Target: Viral_Rep domain-containing protein from Onchocerca, possibly one domain of it: MTTSGNNTSSRAKRWVLTVFDVDNFNSNLIQTIGNGIAYAIIGKETCPTTGRQHLQCFLKFNSPVRFSTLQAKIPRGTHIESAKGTNFQNFKYCSKEAIQEEIGTRPIEPKKRKSEIQ
Starting binder, a 73-residue minibinder: SENSGLSLEEKLKRLMKKDAPEISYILKVFLKDRKKKGIKREITAAELIEFAKKELGKAMVEAVEEAIKLLNQ

Folding the sequences together gives this model.
Amino acid sequence: MTTSGNNTSSRAKRWVLTVFDVDNFNSNLIQTIGNGIAYAIIGKETCPTTGRQHLQCFLKFNSPVRFSTLQAKIPRGTHIESAKGTNFQNFKYCSKEAIQEEIGTRPIEPKKRKSEIQ
Amino acid sequence: SENSGLSLEEKLKRLMKKDAPEISYILKVFLKDRKKKGIKREITAAELIEFAKKELGKAMVEAVEEAIKLLNQ
């Protein structure tokens, strides 16, 4: 079940980031975090009200990574959450506008079951 | 003009509804910090900017300053 309020001790394989220091975050940085990247997407979005850009990122590591490890490696002020939802849902969320970079195999939309009667 | 007479906090919350994630994030963490410290008075722009400078870095300071400028139009 969801854990609340204990960001320092949390560990997870999947994370969602909102990066506001857009010029200091990219795939090279992501690959320095450790534990290997199974999938990552960096989407670039523009706030229509202010014109400012931010990055919406989904990271899936090969093994669990601590919140504190992420926080130490990424730009200040980055919003960090453990990911909720499916890999595909997170891909869709991060690809709403432009995709800046992508690493690994893009998640596939879960297929609806259908009858296979001929 | 729709913002006339509203507190800074309410104006920022309305800006959040227009897809301003930097404002959503700073307001969330700033209000949490104020609650931890027992501060009950209304938010001021100076306090928000100071918090961003101390805790969140230059990109967020710029975002907050631009947002406040928009709200004062």
Structures and outcomes alike are computed: each outcome rests on how a structure prediction model scores the interface, and nothing here has been measured in an assay.

Trial 1: What happens to the incumbent, meaning the best design so far and for now the starting one, with A59→G + E66→A? Both residues sit on the binder's helix 4. A59 rests against the target's D21, and its backbone hydrogen-bonds to the target's R52. E66 lies against R52 and forms a salt bridge with it.

Result: The variant is a far poorer predicted binder, and the incumbent stays. The model finds no definite placement for it on the target, so there are no new contacts to read. Losing the negative charge that pairs with R52 probably hurts, though the glycine edit may share the blame.

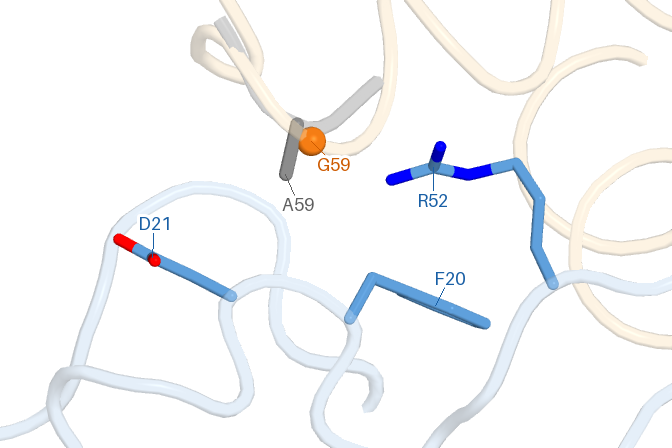
A59→G on the binder, near the target's F20, D21 and R52, with the old side chain in gray, the new one in orange and the target's residues in blue. Throughout, dashed lines are the polar contacts of just the one model drawn; some don't hold up in repeat predictions, and the text doesn't count them.

Trial 2: How does the incumbent respond to E22→W + A63→E? On helix 2, E22 packs against the target's F20 and hydrogen-bonds to T50. On helix 4, A63 packs against R52.

Result: This pair is predicted to diminish binding by a wide margin, so neither edit is kept. No settled pose emerges. Tryptophan is much larger than glutamate and carries no charge, which may suit this polar spot badly. The trial cannot separate that from the effect of the new glutamate at 63.

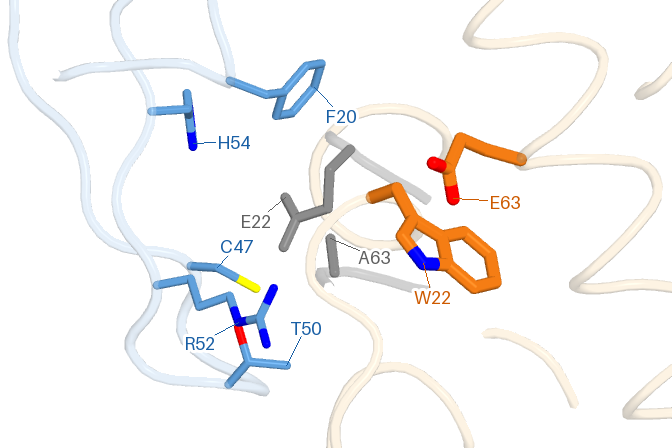
E22→W and A63→E on the binder, with the target's F20, C47, T50, R52 and H54.

Trial 3: What do two small changes on helix 4, A59→S + A63→G, do? A59 still rests on the target's D21, with its backbone bonded to R52, and A63 still packs against R52.

Result: The variant is a better predicted binder, and both edits are carried forward. The side chain of S59 now hydrogen-bonds to the backbone of the target's F20, while the older contacts at 59 remain. G63 only grazes R52. Nearby, E22 gains a salt bridge with R52 but loses its bond to T50, and E66 loses its own salt bridge. Serine's small polar side chain is a likely contributor, but the edits are not tested apart.

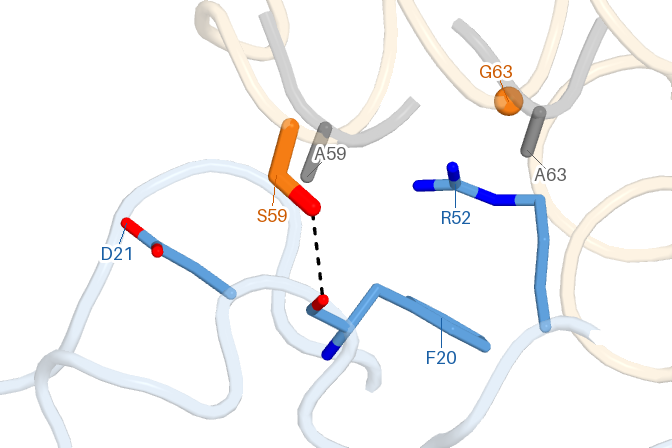
A59→S and A63→G on the binder, near the target's F20, D21 and R52.

Trial 4: Can position 59 take a longer polar side chain, in K18→L + S59→Q? K18, on helix 1, reaches the target's T49 with a backbone hydrogen bond. S59 bonds to the backbone of F20 through its side chain, rests on D21 and bonds to R52 through its own backbone.

Result: It is a far poorer predicted binder, and the incumbent holds. The model offers no reliable pose. Glutamine is polar like serine but bulkier, so size may be the trouble at 59, although the loss of a charge at 18 could matter too.

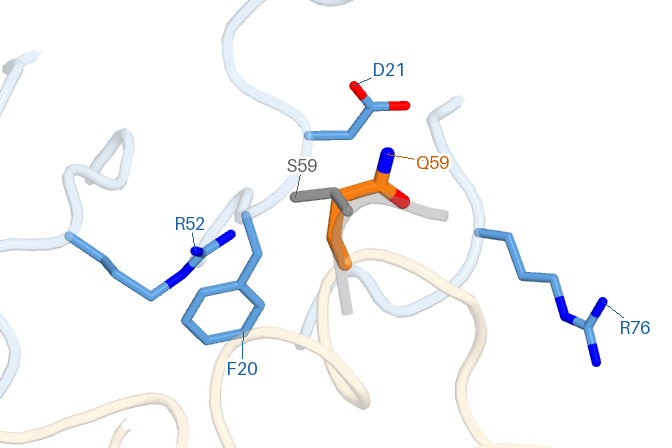
S59→Q on the binder, with the target's F20, D21, R52 and R76.

Trial 5: What follows from K53→R + L56→Y? K53, on helix 3, makes only slight contact with the target's R76. L56, in the loop after that helix, packs against G77.

Result: Predicted binding drops sharply, and the edits are dropped. Again the binder has no clear seat on the target. K53→R keeps the positive charge, so the larger, more polar tyrosine is the likelier suspect, but the pairing leaves this open.

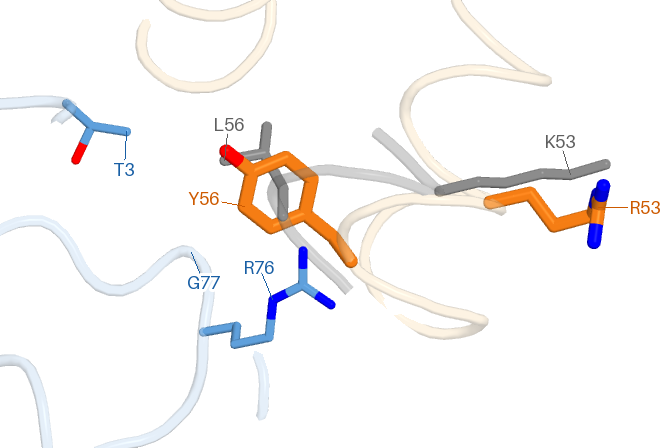
L56→Y and K53→R on the binder, near the target's T3, R76 and G77.

Trial 6: Does an aromatic residue suit position 66, in K28→T + E66→Y? K28, on helix 2, lightly touches the target's H79. E66 packs against R52, no longer with a salt bridge.

Result: The variant is a poorer predicted binder, though not a drastic failure, and the incumbent stays. Y66 packs on T50 and R52, and its side chain hydrogen-bonds to the backbone of T50. T28 has no lasting contact with the target. The gains at 66 make the decline hard to explain from contacts alone.

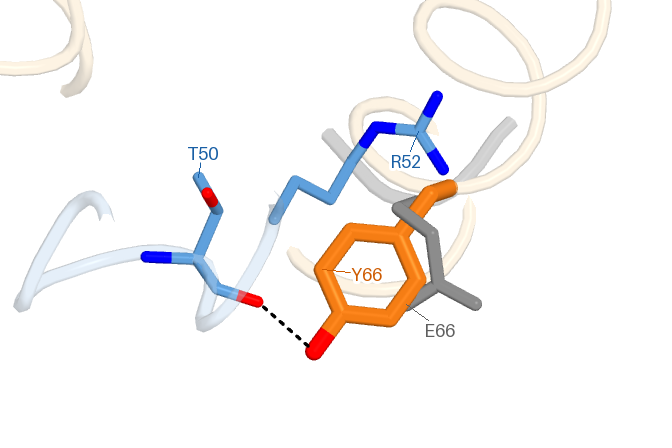
E66→Y on the binder, with the target's T50 and R52.

Trial 7: How does the design fare with P21→D + E55→D? P21, at helix 2, packs against the target's C47 and H54. E55, on helix 3, bonds to R76 through its backbone.

Result: The pair is predicted to diminish binding heavily, and it is not kept. No dependable pose is found. E55→D preserves the charge, while P21→D puts a charged side chain where a nonpolar one had packed, so the change at 21 looks more costly. That remains an inference.

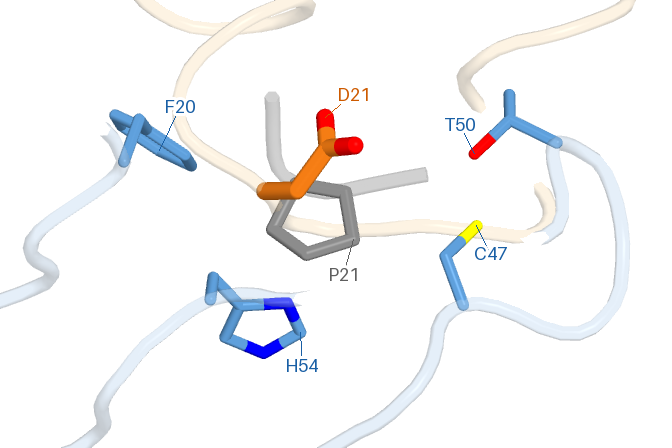
P21→D on the binder, laid onto the earlier design's pose, with the target's F20, C47, T50 and H54.

Trial 8: What is the effect of two modest swaps, D19→N + L70→M? D19, in the loop before helix 2, brushes the target's C47. L70, near the end of helix 4, packs against T50.

Result: The variant is a much poorer predicted binder, and the incumbent is unchanged. The model cannot place it with confidence. Methionine is nonpolar like leucine, and D19 had little contact to lose, so the contacts do not explain so large a fall.

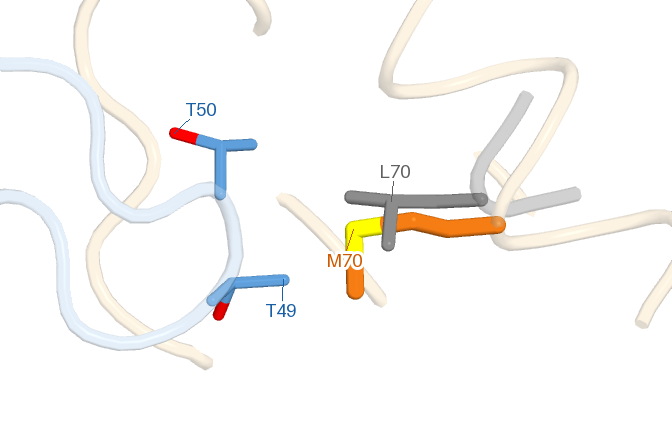
L70→M on the binder, near the target's T49 and T50.

Trial 9: What if helix 4 takes E65→R + E66→I? E65 has no steady contact with the target. E66 packs against the target's R52.

Result: This is a better predicted binder, and both edits join the incumbent. I66 still packs against R52, and R65 still touches nothing steadily. Elsewhere, the side chain of S59 gains a hydrogen bond to R52 and M60 packs on G77, while L56 loses its packing there. Isoleucine's nonpolar bulk may cover R52 well while other residues supply the charge, but R65 could also contribute.

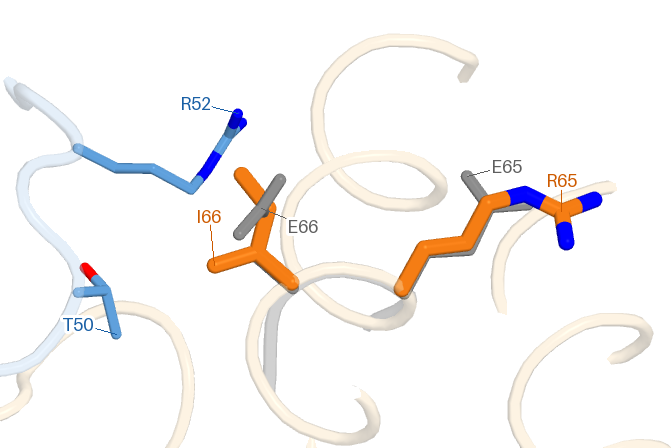
E66→I and E65→R on the binder, with the target's T50 and R52.

Trial 10: Can helix 2 carry two positive charges, in E22→K + Y25→R? E22 packs on the target's F20 and R52 and forms a salt bridge with R52. Y25 packs on F20, T78 and H79.

Result: Predicted binding falls far below the incumbent's, so both edits are discarded. No firm pose remains. Lysine at 22 would place a positive charge near the positive R52, a likely source of repulsion. Replacing the aromatic Y25 may add to the damage.

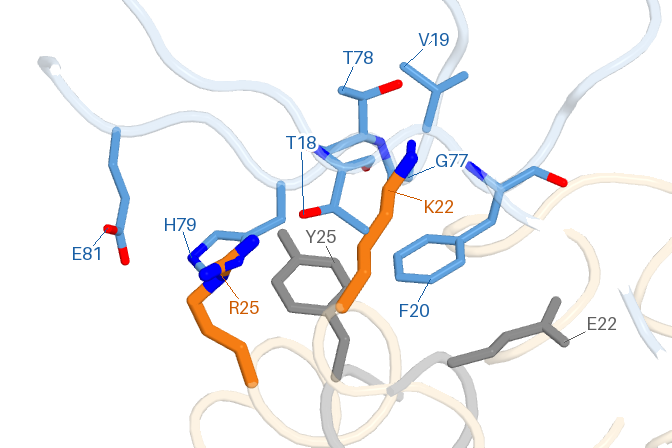
Y25→R and E22→K on the binder, laid onto the earlier design's pose, with the target's T18, V19, F20, G77, T78, H79 and E81.

Trial 11: What do L56→F + L70→D do together? L56 now only skims the target's R76 and G77. L70 packs against T49 and T50.

Result: The variant is a far poorer predicted binder, and the incumbent remains. The model gives no trustworthy placement. Aspartate swaps a nonpolar packing surface for a charge, which probably harms position 70, but the bulkier phenylalanine cannot be cleared.

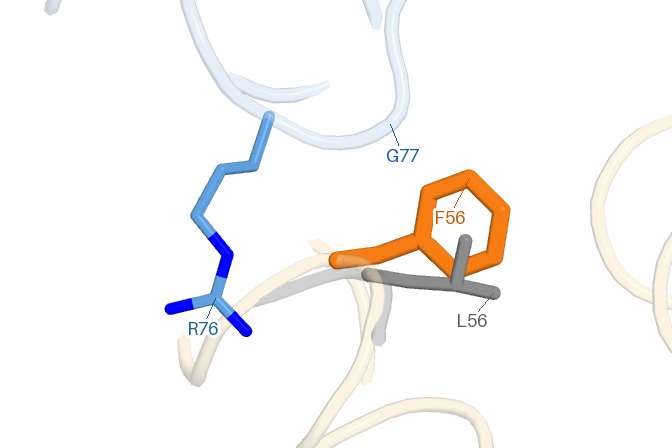
L56→F on the binder, laid onto the earlier design's pose, near the target's R76 and G77.

Trial 12: How does the incumbent take E22→P + K54→Q? E22 packs on the target's F20 and R52 and holds its salt bridge with R52. K54, on helix 3, bonds to R76 through its backbone.

Result: The pair is predicted to diminish binding greatly, and neither edit stays. The pose is lost. Proline has no charge to offer R52, a plausible reason, while the part played by K54→Q is unknown.

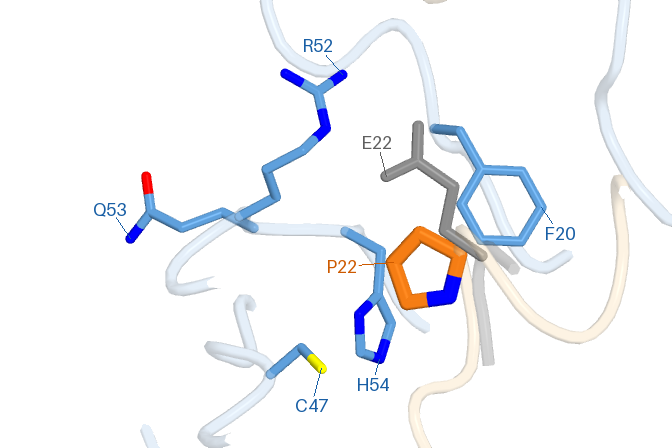
E22→P on the binder, laid onto the earlier design's pose, with the target's F20, C47, R52, Q53 and H54.

Trial 13: Would a nonpolar aromatic work at 22, in E22→F + L70→M? E22 has the same contacts with F20 and R52 as before, and L70 packs on the target's T49 and T50.

Result: It is a much poorer predicted binder, and the incumbent stands. There is no well-defined pose. Phenylalanine could in principle pack near F20, but it cannot replace the charge facing R52. L70→M may also weigh on the result.

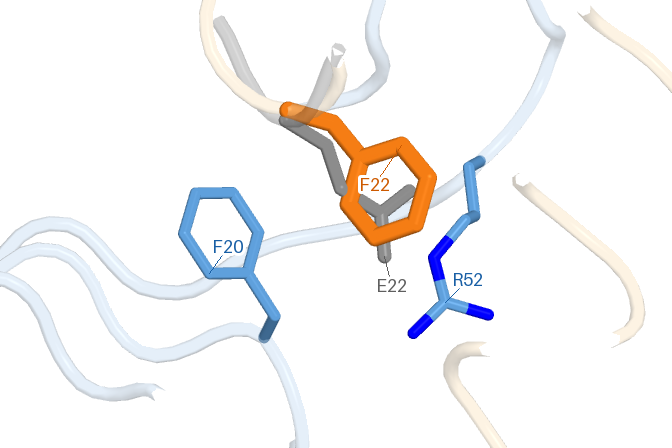
E22→F on the binder, near the target's F20 and R52.

Trial 14: What do two asparagines do, in E55→N + M60→N? E55 barely meets the target's R76. M60, on helix 4, packs on F20 and G77.

Result: The variant is predicted to boost binding, and both edits are carried forward. N55 and L56 each hydrogen-bond to R76 through their backbones, L56 packs on G77 again, and P21 regains C47. N60 touches F20, R76 and G77 only lightly, and E22 no longer packs on R52 but keeps its salt bridge. Asparagine is smaller than methionine, which may let neighbors sit closer, though the edits are not separated.

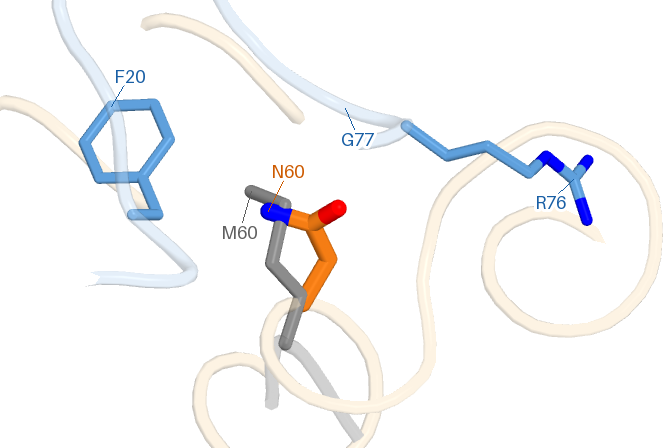
M60→N on the binder, with the target's F20, R76 and G77.

Trial 15: How about larger nonpolar residues in both loops, D19→I + L56→W? D19 slightly touches the target's C47. L56 bonds to R76 through its backbone and packs on G77.

Result: The variant is a far poorer predicted binder, so the incumbent is kept. No convincing pose appears. Tryptophan's bulk may not fit beside G77, but the loss of charge at 19 is a second possible cause.

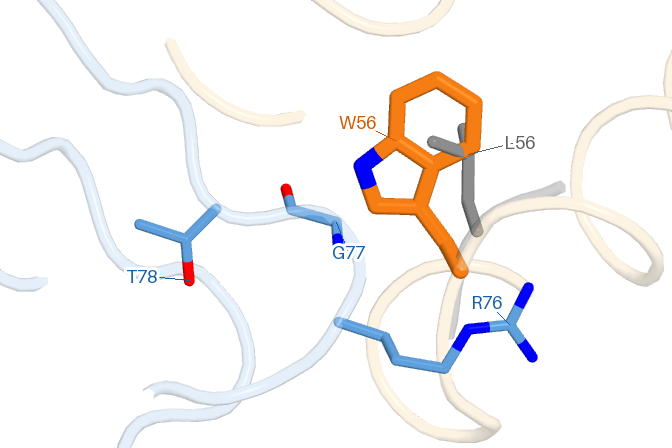
L56→W on the binder, laid onto the earlier design's pose, near the target's R76, G77 and T78.

Trial 16: Does more nonpolar bulk help in A20→V + L70→F? A20, in the loop before helix 2, just reaches the target's C47. L70 packs on T50.

Result: The variant is a poorer predicted binder, by a moderate step, and the incumbent stays. V20 packs on C47 and T49, and F70 packs on T49 instead of T50. P21 loses its packing on C47, so the added bulk may simply displace a good neighbor.

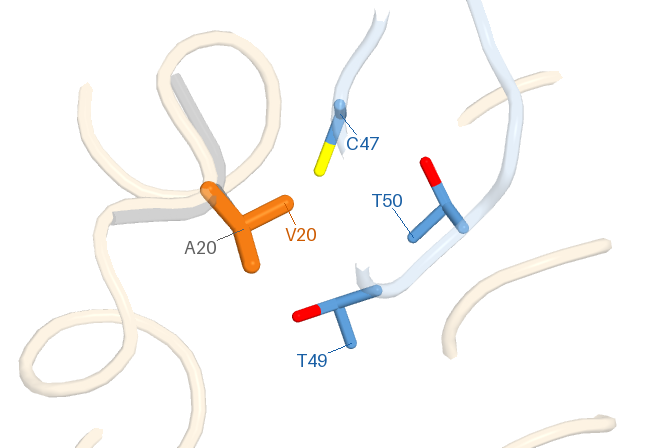
A20→V on the binder, with the target's C47, T49 and T50.

The overall best is therefore the design from trial 14, a far better predicted binder than the start, carrying E55→N, A59→S, M60→N, A63→G, E65→R and E66→I: SENSGLSLEEKLKRLMKKDAPEISYILKVFLKDRKKKGIKREITAAELIEFAKKNLGKSNVEGVRIAIKLLNQ

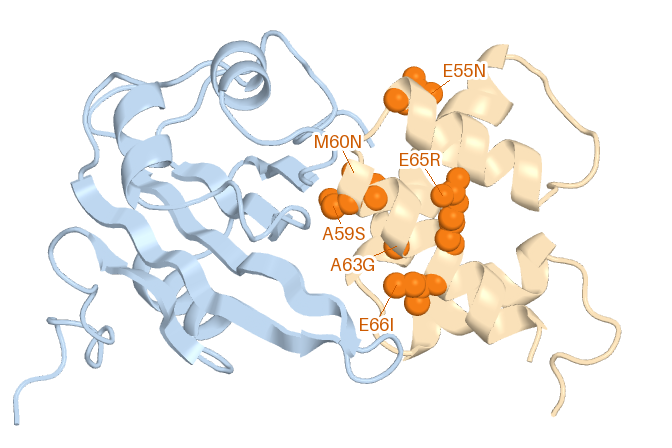
The whole final complex, with the target in pale blue, the binder in pale orange and the side chains that differ from the start as orange spheres.

What does this target want from a binder? The predictions favor negative charge facing the target's R52. E22 and E62 supply it in the final design, and W, K, P and F at 22 all appear in failed pairs. Beside them, I66 offers nonpolar cover for R52; alanine and tyrosine there come with poorer results. Position 59 favors a small serine over glycine or glutamine.

Around F20, T78 and H79, the aromatic Y25 is worth keeping, and P21 gives nonpolar packing on C47 and H54. L56 suits G77 better than any of the larger aromatics tried, while the backbones of K54, N55 and L56 hold R76. L70 serves the threonines at 49 and 50, and methionine, aspartate and phenylalanine all accompany losses there.

The things to avoid are positive charge near R52, acidic residues at 21 or 70, and bulk at 56 or 59. Every trial changes two positions at once, so these are leanings rather than proven rules.